Designing an antibody Fv against a Faecousia DUF3343 domain-containing protein

A loop proline stands out at this site on the DUF3343 domain-containing protein from Faecousia, because both chains of the starting antibody lean against it. The structures here are computed, and each verdict reflects a predicted interface rather than a measured affinity.

Target: MSQICVTFRSITAAQNAARALERAGLPAQVLRTPRALQEQGCGYCVRAPAEPESIRQLLTAERIAFRRLYRRGADGAWQEAEP

Starting Fv: VH: DVQLQESGPSLVKPSQTLSLTCSVTGDSIRNRLWSWIRKFPGNRLEYMGYVLVGVPAFYNPSLKSRISITRDTSKNQYYLDLNSVTTEDTATYYCANVNLGYWGQGTLVTVSA VL: DIVLTQSPATLSVTPGNSVSLSCRASQSISNFLHWYQQKSHESPRLLIKAASTLQSGIPSRFSGSGSGTDFTLSINSVETEDFGMYFCQQVYTNNRTFGGGTKLEIK

The predicted pose of the binder on its target:
């Protein structure tokens, strides 16, 4: 089981992604990107309880681009998921 | 207009496998999370598991490898198999997408000698 | 697994009065909690998504609040069609567990 964080440049992009995940039946929450993960221009993320590959497939099916995808590690830190 | 319909036997003997089908109309099952849930006598709901693209099916640990959930996108159906049933598996079984509020009508399965 | 404890187990109310139903999670689940109504011989009906989002077609007398571990479903001016079972469900983890339910019955 895994929490993921998908980052976006705007709240509108994050909201579009969250709606796409919700249409698939995945709960999703739009939040400000955790400070440890913030990079230039990517202040919003979508949190969801899913595996990275499911997120990639669902967003790709809806033609939604994202910046980065992080998985929560066992130590509670975020680690970027492999492409 | 999405509709879910459970089908399968209403009576199963102990030690047999309970097999149910969920038929979905009005939408494709591809790229959505599909669950099985059951309600025991006494109004207790138990989440059984789900299927979703990109990962193996998830199963409630309490079912201890007795459960299998699979799907066939060409038939727009997904399935429940519960092995080695006992009378304690008597319940109403629902197929659902819980986050979207889509539920089938439920099918009562009685496990009895 | 995340355990959801609903209280009270049974709540008797005279129609027209207001009630609150409690759901407590064994760990923080943010706002990933759903509320359902289930009447006899019916499928569960989703009332509230994500702790507080009222679903389309659900009367405005229903509302949800809370986050983290403590959640409340409120029904203002209970109507006769509101009697039945109420369940909370967490959707924070893969094992999307339900609470034990609260039976709302006529006093």
């Amino acid at each position: 089981m895994s929490q993921i964080c998908v980052t976006f440049r705007s709240i509108t992009a994050a909201q579009n992604a969250a709606r796409a995940l919700e249409r698939a039946g995945l709960p999703a929450q739009v939040l400000r990107t955790p400070r440890a993960l913030q990079e230039q221009g990517c202040g919003y993320c979508v949190r969801a309880p899913a595996e990275p590959e499911s997120i990639r497939q669902l967003l790709t099916a809806e033609r939604i681009a994202f910046r980065r995808l992080y998985r929560r590690g066992a130590d509670g830190a975020w680690q970027e998921a492999e492409p | 207009d999405v509709q879910l319909q459970e089908s399968g036997p209403s009576l199963v003997k102990p030690s047999q496998t309970l097999s149910l089908t969920c038929s979905v109309t009005g939408d494709s099952i591809r790229n959505r999370l599909w669950s099985w849930i059951r309600k025991f006598p006494g109004n207790r709901l138990e989440y059984m598991g789900y299927v979703l693209v990109g990962v193996p099916a998830f199963y409630n640990p309490s079912l201890k490898s007795r459960i299998s959930i699979t799907r066939d996108t060409s038939k727009n159906q997904y399935y429940l198999d519960l092995n080695s049933v006992t009378t304690e598996d008597t319940a109403t079984y629902y197929c659902a997408n819980v986050n979207l509020g889509y539920w089938g009508q439920g099918t009562l399965v009685t496990v009895s000698a | 697994d995340i355990v959801l404890t609903q209280s009270p187990a049974t709540l008797s109310v005279t129609p027209g009065n207001s009630v609150s139903l409690s759901c407590r999670a064994s760990q923080s689940i943010s706002n990933f909690l759903h509320w359902y109504q289930q009447k006899s011989h019916e499928s569960p009906r989703l009332l509230i998504k994500a702790a507080s989002t009222l679903q389309s077609g659900i009367p405005s007398r229903f509302s949800g609040s809370g986050s983290g571990t403590d959640f409340t479903l409120s029904i203002n001016s209970v109507e006769t069609e509101d009697f039945g079972m109420y369940f909370c469900q967490q959707v924070y983890t893969n094992n999307r567990t339900f609470g034990g339910g609260t039976k709302l019955e006529i006093k």

Numbering is sequential along each chain. Binder residues are marked heavy or light; all others belong to the target. The parent is the best design so far.

The first candidate is light Ser30→Tyr + light Phe32→Gln. The serine hydrogen-bonds to Gln29, and the ring covers Pro27, Gln29 and Pro49. Under these substitutions, the predicted interface becomes far weaker. Both newcomers only graze the target, so losing the bond and ring packing together probably explains it.

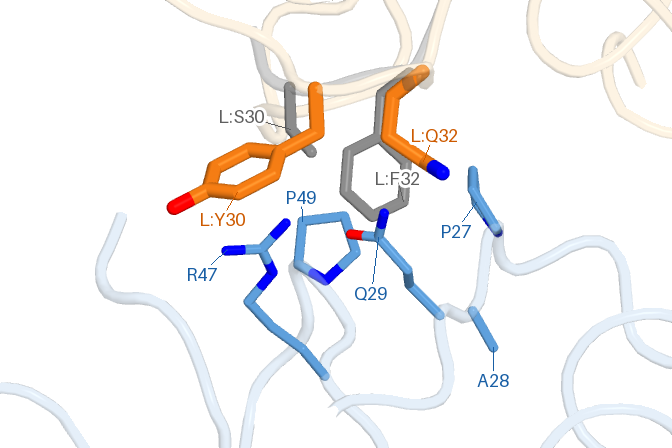
Light Phe32→Gln + light Ser30→Tyr near Pro27, Gln29 and Arg47, with old side chains gray, new ones orange and target residues blue. In every panel, a dashed line is a polar contact in that particular model; some don't hold up in repeat predictions, and the text doesn't count them.

In heavy Leu52→Tyr + light Asn94→His, the leucine starts against Leu26 and Ser54, and the asparagine brushes Pro49. Affinity is estimated to be far below the parent's. The histidine hydrogen-bonds to Glu51, but heavy Val53 loses its Ser54 bond and Leu58 contact, suggesting that the bulkier tyrosine displaces CDR-H2.

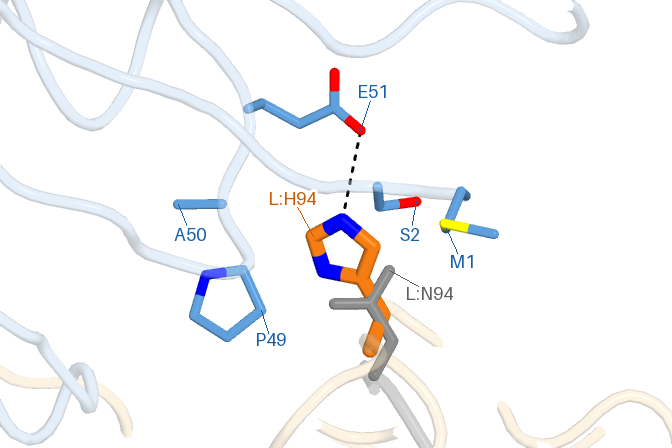
Light Asn94→His near Pro49, Ala50 and Glu51.

Light Ser30→Asp + light Asn94→Glu replaces the serine bonded to Gln29 and the asparagine beside Pro49. Predicted binding goes up, making this the parent. The aspartate forms a salt bridge with Arg47, a plausible source of the gain. The glutamate meets Ser2, although it sits near the like-charged Glu51.

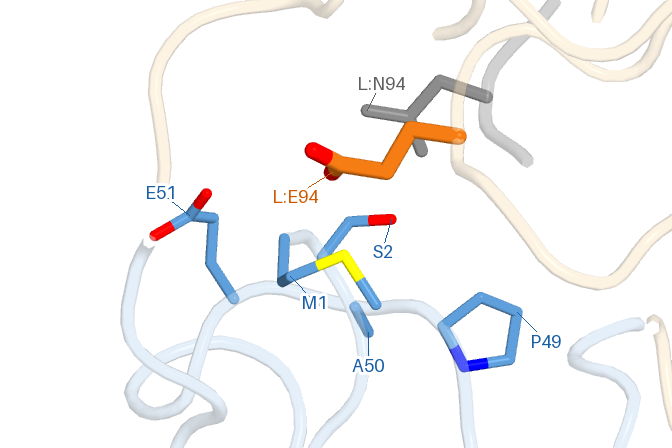
Light Asn94→Glu near Ser2 and Glu51.

Light Asp30→Ser + light Thr93→Gln changes Arg47's partner and a threonine skimming Ser2 and Pro49. The pair compromises predicted affinity. The glutamine finds no lasting contact, the salt bridge disappears, and light Phe32 and light Tyr92 also release Arg47. This supports a role for the aspartate without isolating it.

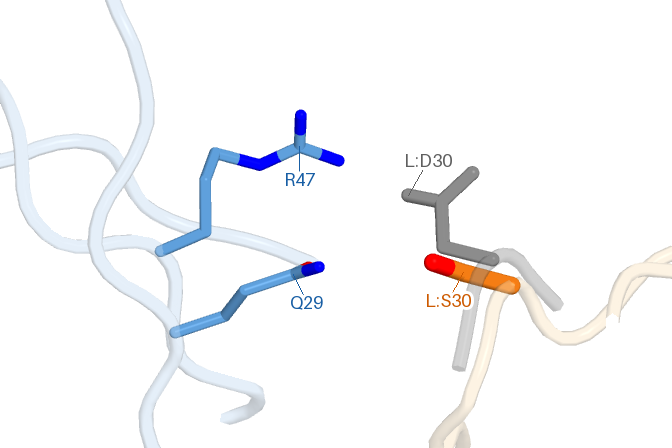
Light Asp30→Ser near Gln29 and Arg47.

Next is light Phe32→Gln + light Arg96→Ile. The ring lies on Pro27, Gln29 and Arg47, while the arginine hydrogen-bonds to Pro49's backbone. As modelled, this variant seems to bind less strongly than the parent. Glutamine keeps only Gln29, and isoleucine's side chain cannot donate a hydrogen bond; either loss could matter.

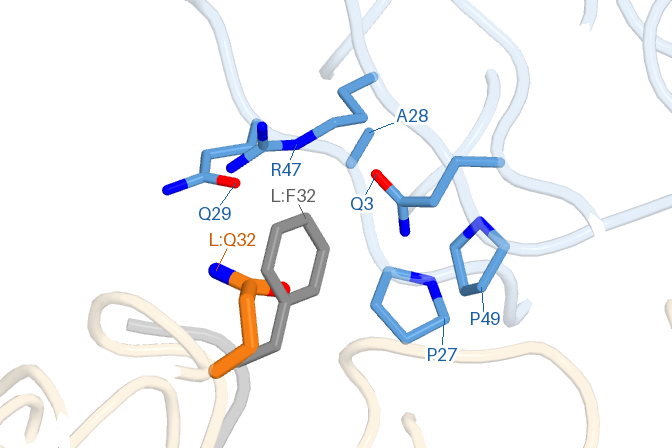
Light Phe32→Gln near Pro27, Gln29 and Arg47.

Heavy Val55→Thr + heavy Leu100→Gly alters residues resting on Glu51 and Gly25, respectively. Should the binder carry both, its affinity is expected to hold steady, so the parent stays. Threonine, shaped like valine, keeps Glu51. Glycine gives up Gly25, which heavy Leu33 now touches, perhaps compensating.

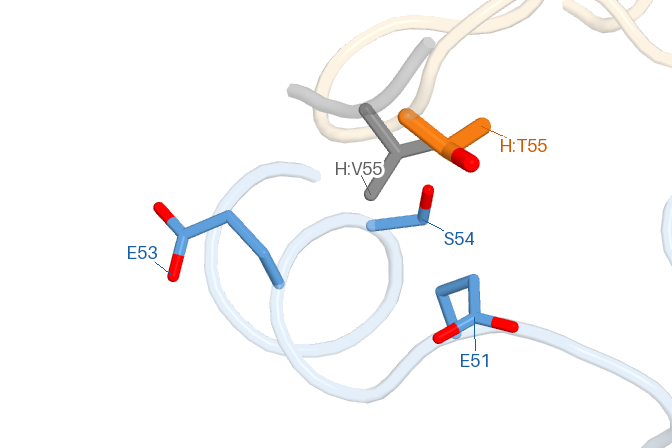
Heavy Val55→Thr near Glu51, Glu53 and Ser54.

Heavy Leu33→Lys + heavy Val55→Tyr replaces a leucine bonded backbone to backbone with Ala24 and the valine on Glu51. With these, the computed interface becomes much weaker. No reliable binding arrangement emerges, so contacts cannot explain the drop or assign it to either substitution.

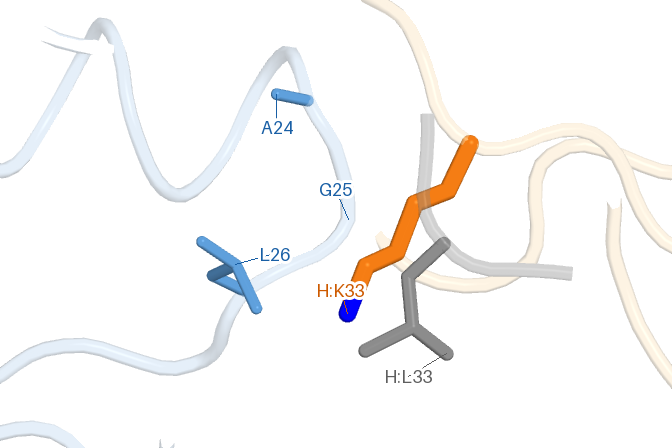
Heavy Leu33→Lys with Ala24, Gly25 and Leu26.

Then comes heavy Tyr50→His + heavy Gly54→Asp + light Phe32→Ile. The tyrosine grazes Pro49, the glycine's backbone bonds to Gln57, and the phenylalanine spans Pro27, Gln29 and Arg47. Estimated affinity is close to that of the parent, which is kept. Histidine makes no steady contact, aspartate preserves the backbone bond, and isoleucine holds Pro27, possibly supplying enough nonpolar packing.

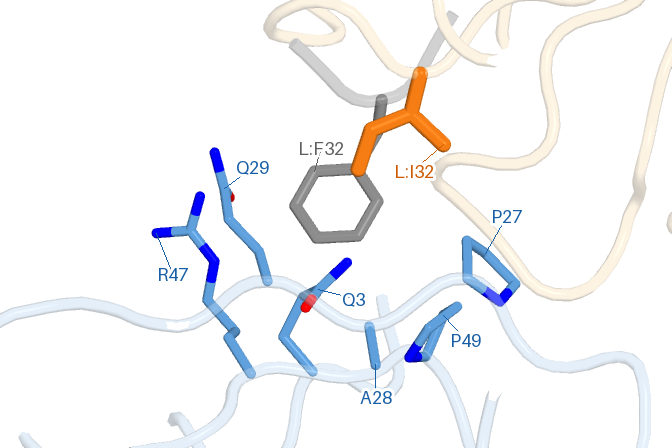
Light Phe32→Ile near Pro27, Gln29 and Arg47.

In heavy Val53→Ile + light Tyr92→Val, the original valine bonds to Ser54 through its backbone and touches Gln57 and Leu58; the tyrosine engages Gln3 and Arg47. Predicted binding goes down against the parent. Both replacements make only glancing contact, as though isoleucine were too large and valine too short for their respective spots.

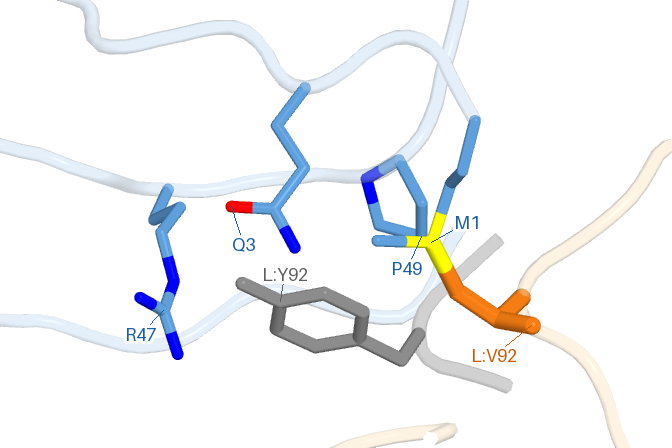
Light Tyr92→Val near Met1, Gln3, Arg47 and Pro49.

Heavy Asn31→Gly + heavy Val98→Ser + light Tyr92→Phe changes an asparagine skimming Ala24 and Leu58, a valine without steady contact, and that same tyrosine. The trio boosts predicted affinity and is carried forward. Phenylalanine keeps the packing and backbone bond with Gln3, so the hydroxyl's bond to Arg47 looks dispensable. No new contact explains the gain.

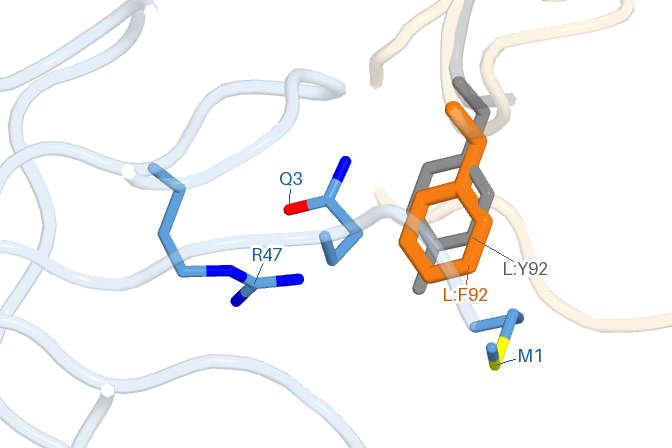
Light Tyr92→Phe near Met1, Gln3 and Arg47.

With heavy Arg32→Lys + heavy Gly54→Lys, the outgoing arginine bonds to Arg23's backbone and touches Ala24, while the glycine now only brushes Glu53, Ser54 and Gln57. This variant seems, in prediction, to bind more strongly, and becomes the parent. Heavy Lys32 keeps Ala24, and heavy Lys54 restores the backbone bond to Gln57. Positive charge near Glu53 may also help, though aspartate was tolerated here earlier.

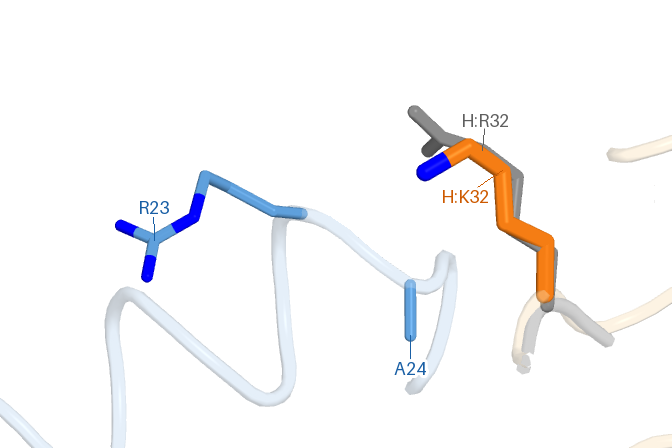
Heavy Arg32→Lys near Arg23 and Ala24.

Now take heavy Asn99→Ile + light Ala50→Val + light Glu94→Asp. The asparagine hydrogen-bonds to Glu22, the alanine grazes Gln29, and the glutamate bonds to Ser2 and touches Ala50. Should the binder carry these, its predicted affinity falls sharply. Isoleucine retains packing on Gly25 and Pro27 but loses Glu22, and valine merely brushes Ala28. The shorter aspartate loses its partners while remaining near Glu51. The missing hydrogen bonds are likely contributors.

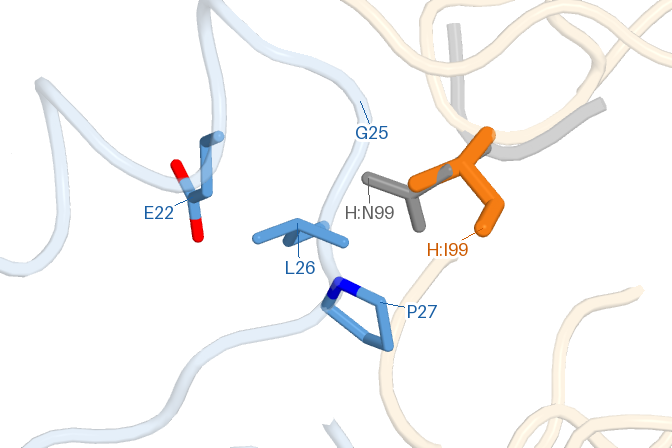
Heavy Asn99→Ile near Glu22, Gly25 and Pro27.

Heavy Leu100→Met + light Phe32→Tyr replaces the leucine on Gly25 and the ring on Gln29 and Arg47. Under this pair, the modelled interface becomes far weaker. Methionine has no steady partner, tyrosine shifts to Pro27, and heavy-chain hydrogen bonds to Glu22, Ala24 and Gln57 vanish. Since glycine was tolerated at heavy 100, a wider shift in fit seems likelier than simple loss of the leucine contact.

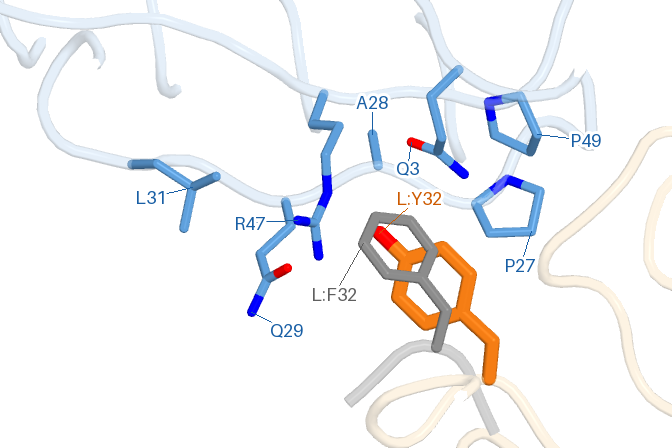
Light Phe32→Tyr near Pro27, Gln29 and Arg47.

Heavy Arg30→Ser + heavy Ala57→Pro involves residues with no lasting target contact. Affinity is estimated to be near the parent's, and neither is adopted. The replacements also stay off the target, which probably explains the indifference.

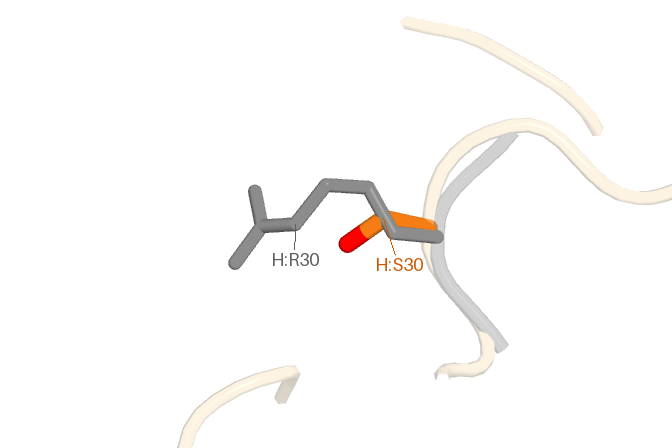
Heavy Arg30→Ser, with no target residue close enough to draw.

Heavy Lys54→His + light Gln27→Leu changes the lysine bonded to Gln57 and a glutamine grazing Met1. Predicted binding is flat, so the parent stands. Leucine makes no steady contact, while histidine keeps the backbone bond, suggesting that lysine's charge is not essential.

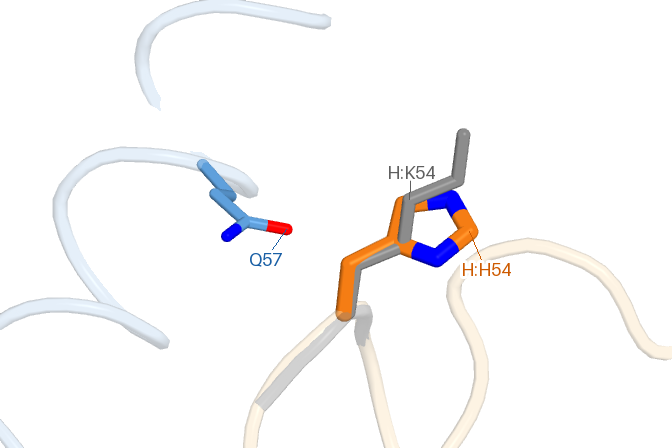
Heavy Lys54→His near Gln57.

The best design carries heavy Asn31→Gly + Arg32→Lys + Gly54→Lys + Val98→Ser and light Ser30→Asp + Tyr92→Phe + Asn94→Glu. Its interface is confidently modelled, and its predicted binding is far better than at the start.

Final Fv: VH: DVQLQESGPSLVKPSQTLSLTCSVTGDSIRGKLWSWIRKFPGNRLEYMGYVLVKVPAFYNPSLKSRISITRDTSKNQYYLDLNSVTTEDTATYYCANSNLGYWGQGTLVTVSA VL: DIVLTQSPATLSVTPGNSVSLSCRASQSIDNFLHWYQQKSHESPRLLIKAASTLQSGIPSRFSGSGSGTDFTLSINSVETEDFGMYFCQQVFTENRTFGGGTKLEIK

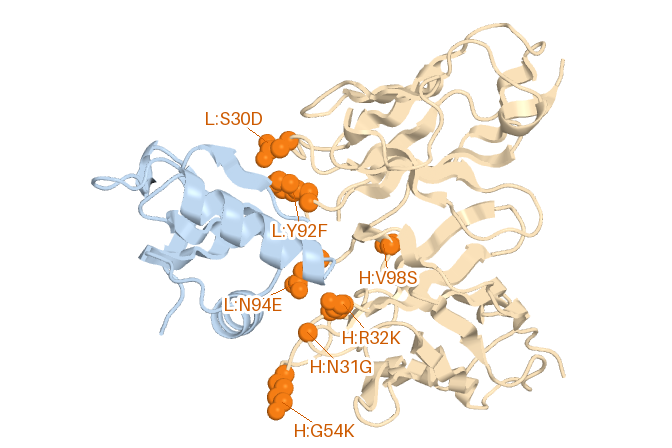
The final complex, with the target pale blue, the binder pale orange and side chains that differ from the start as orange spheres.

Because substitutions came in groups, single-position preferences are inferences. On the light chain, the predictions favor aspartate at 30 facing Arg47, phenylalanine at 92 against Gln3, and glutamate at 94 reaching Ser2. Light 32 suits a nonpolar side chain, phenylalanine or isoleucine. Glu22 is held by heavy Asn99 and a salt bridge from light Lys49, while nonpolar heavy Leu33, Leu52 and Val53 cover Ala24 to Leu26 and the helix around Leu58. Heavy 54 reaches Gln57 through its backbone and accepts varied side chains.

The predictions disfavor combinations that put glutamine or tyrosine at light 32, shorten light 92 or 94, enlarge heavy 52 or 53, pair a charged heavy 33 with a bulky heavy 55, or remove the salt bridge to Arg47 or the hydrogen bond to Glu22.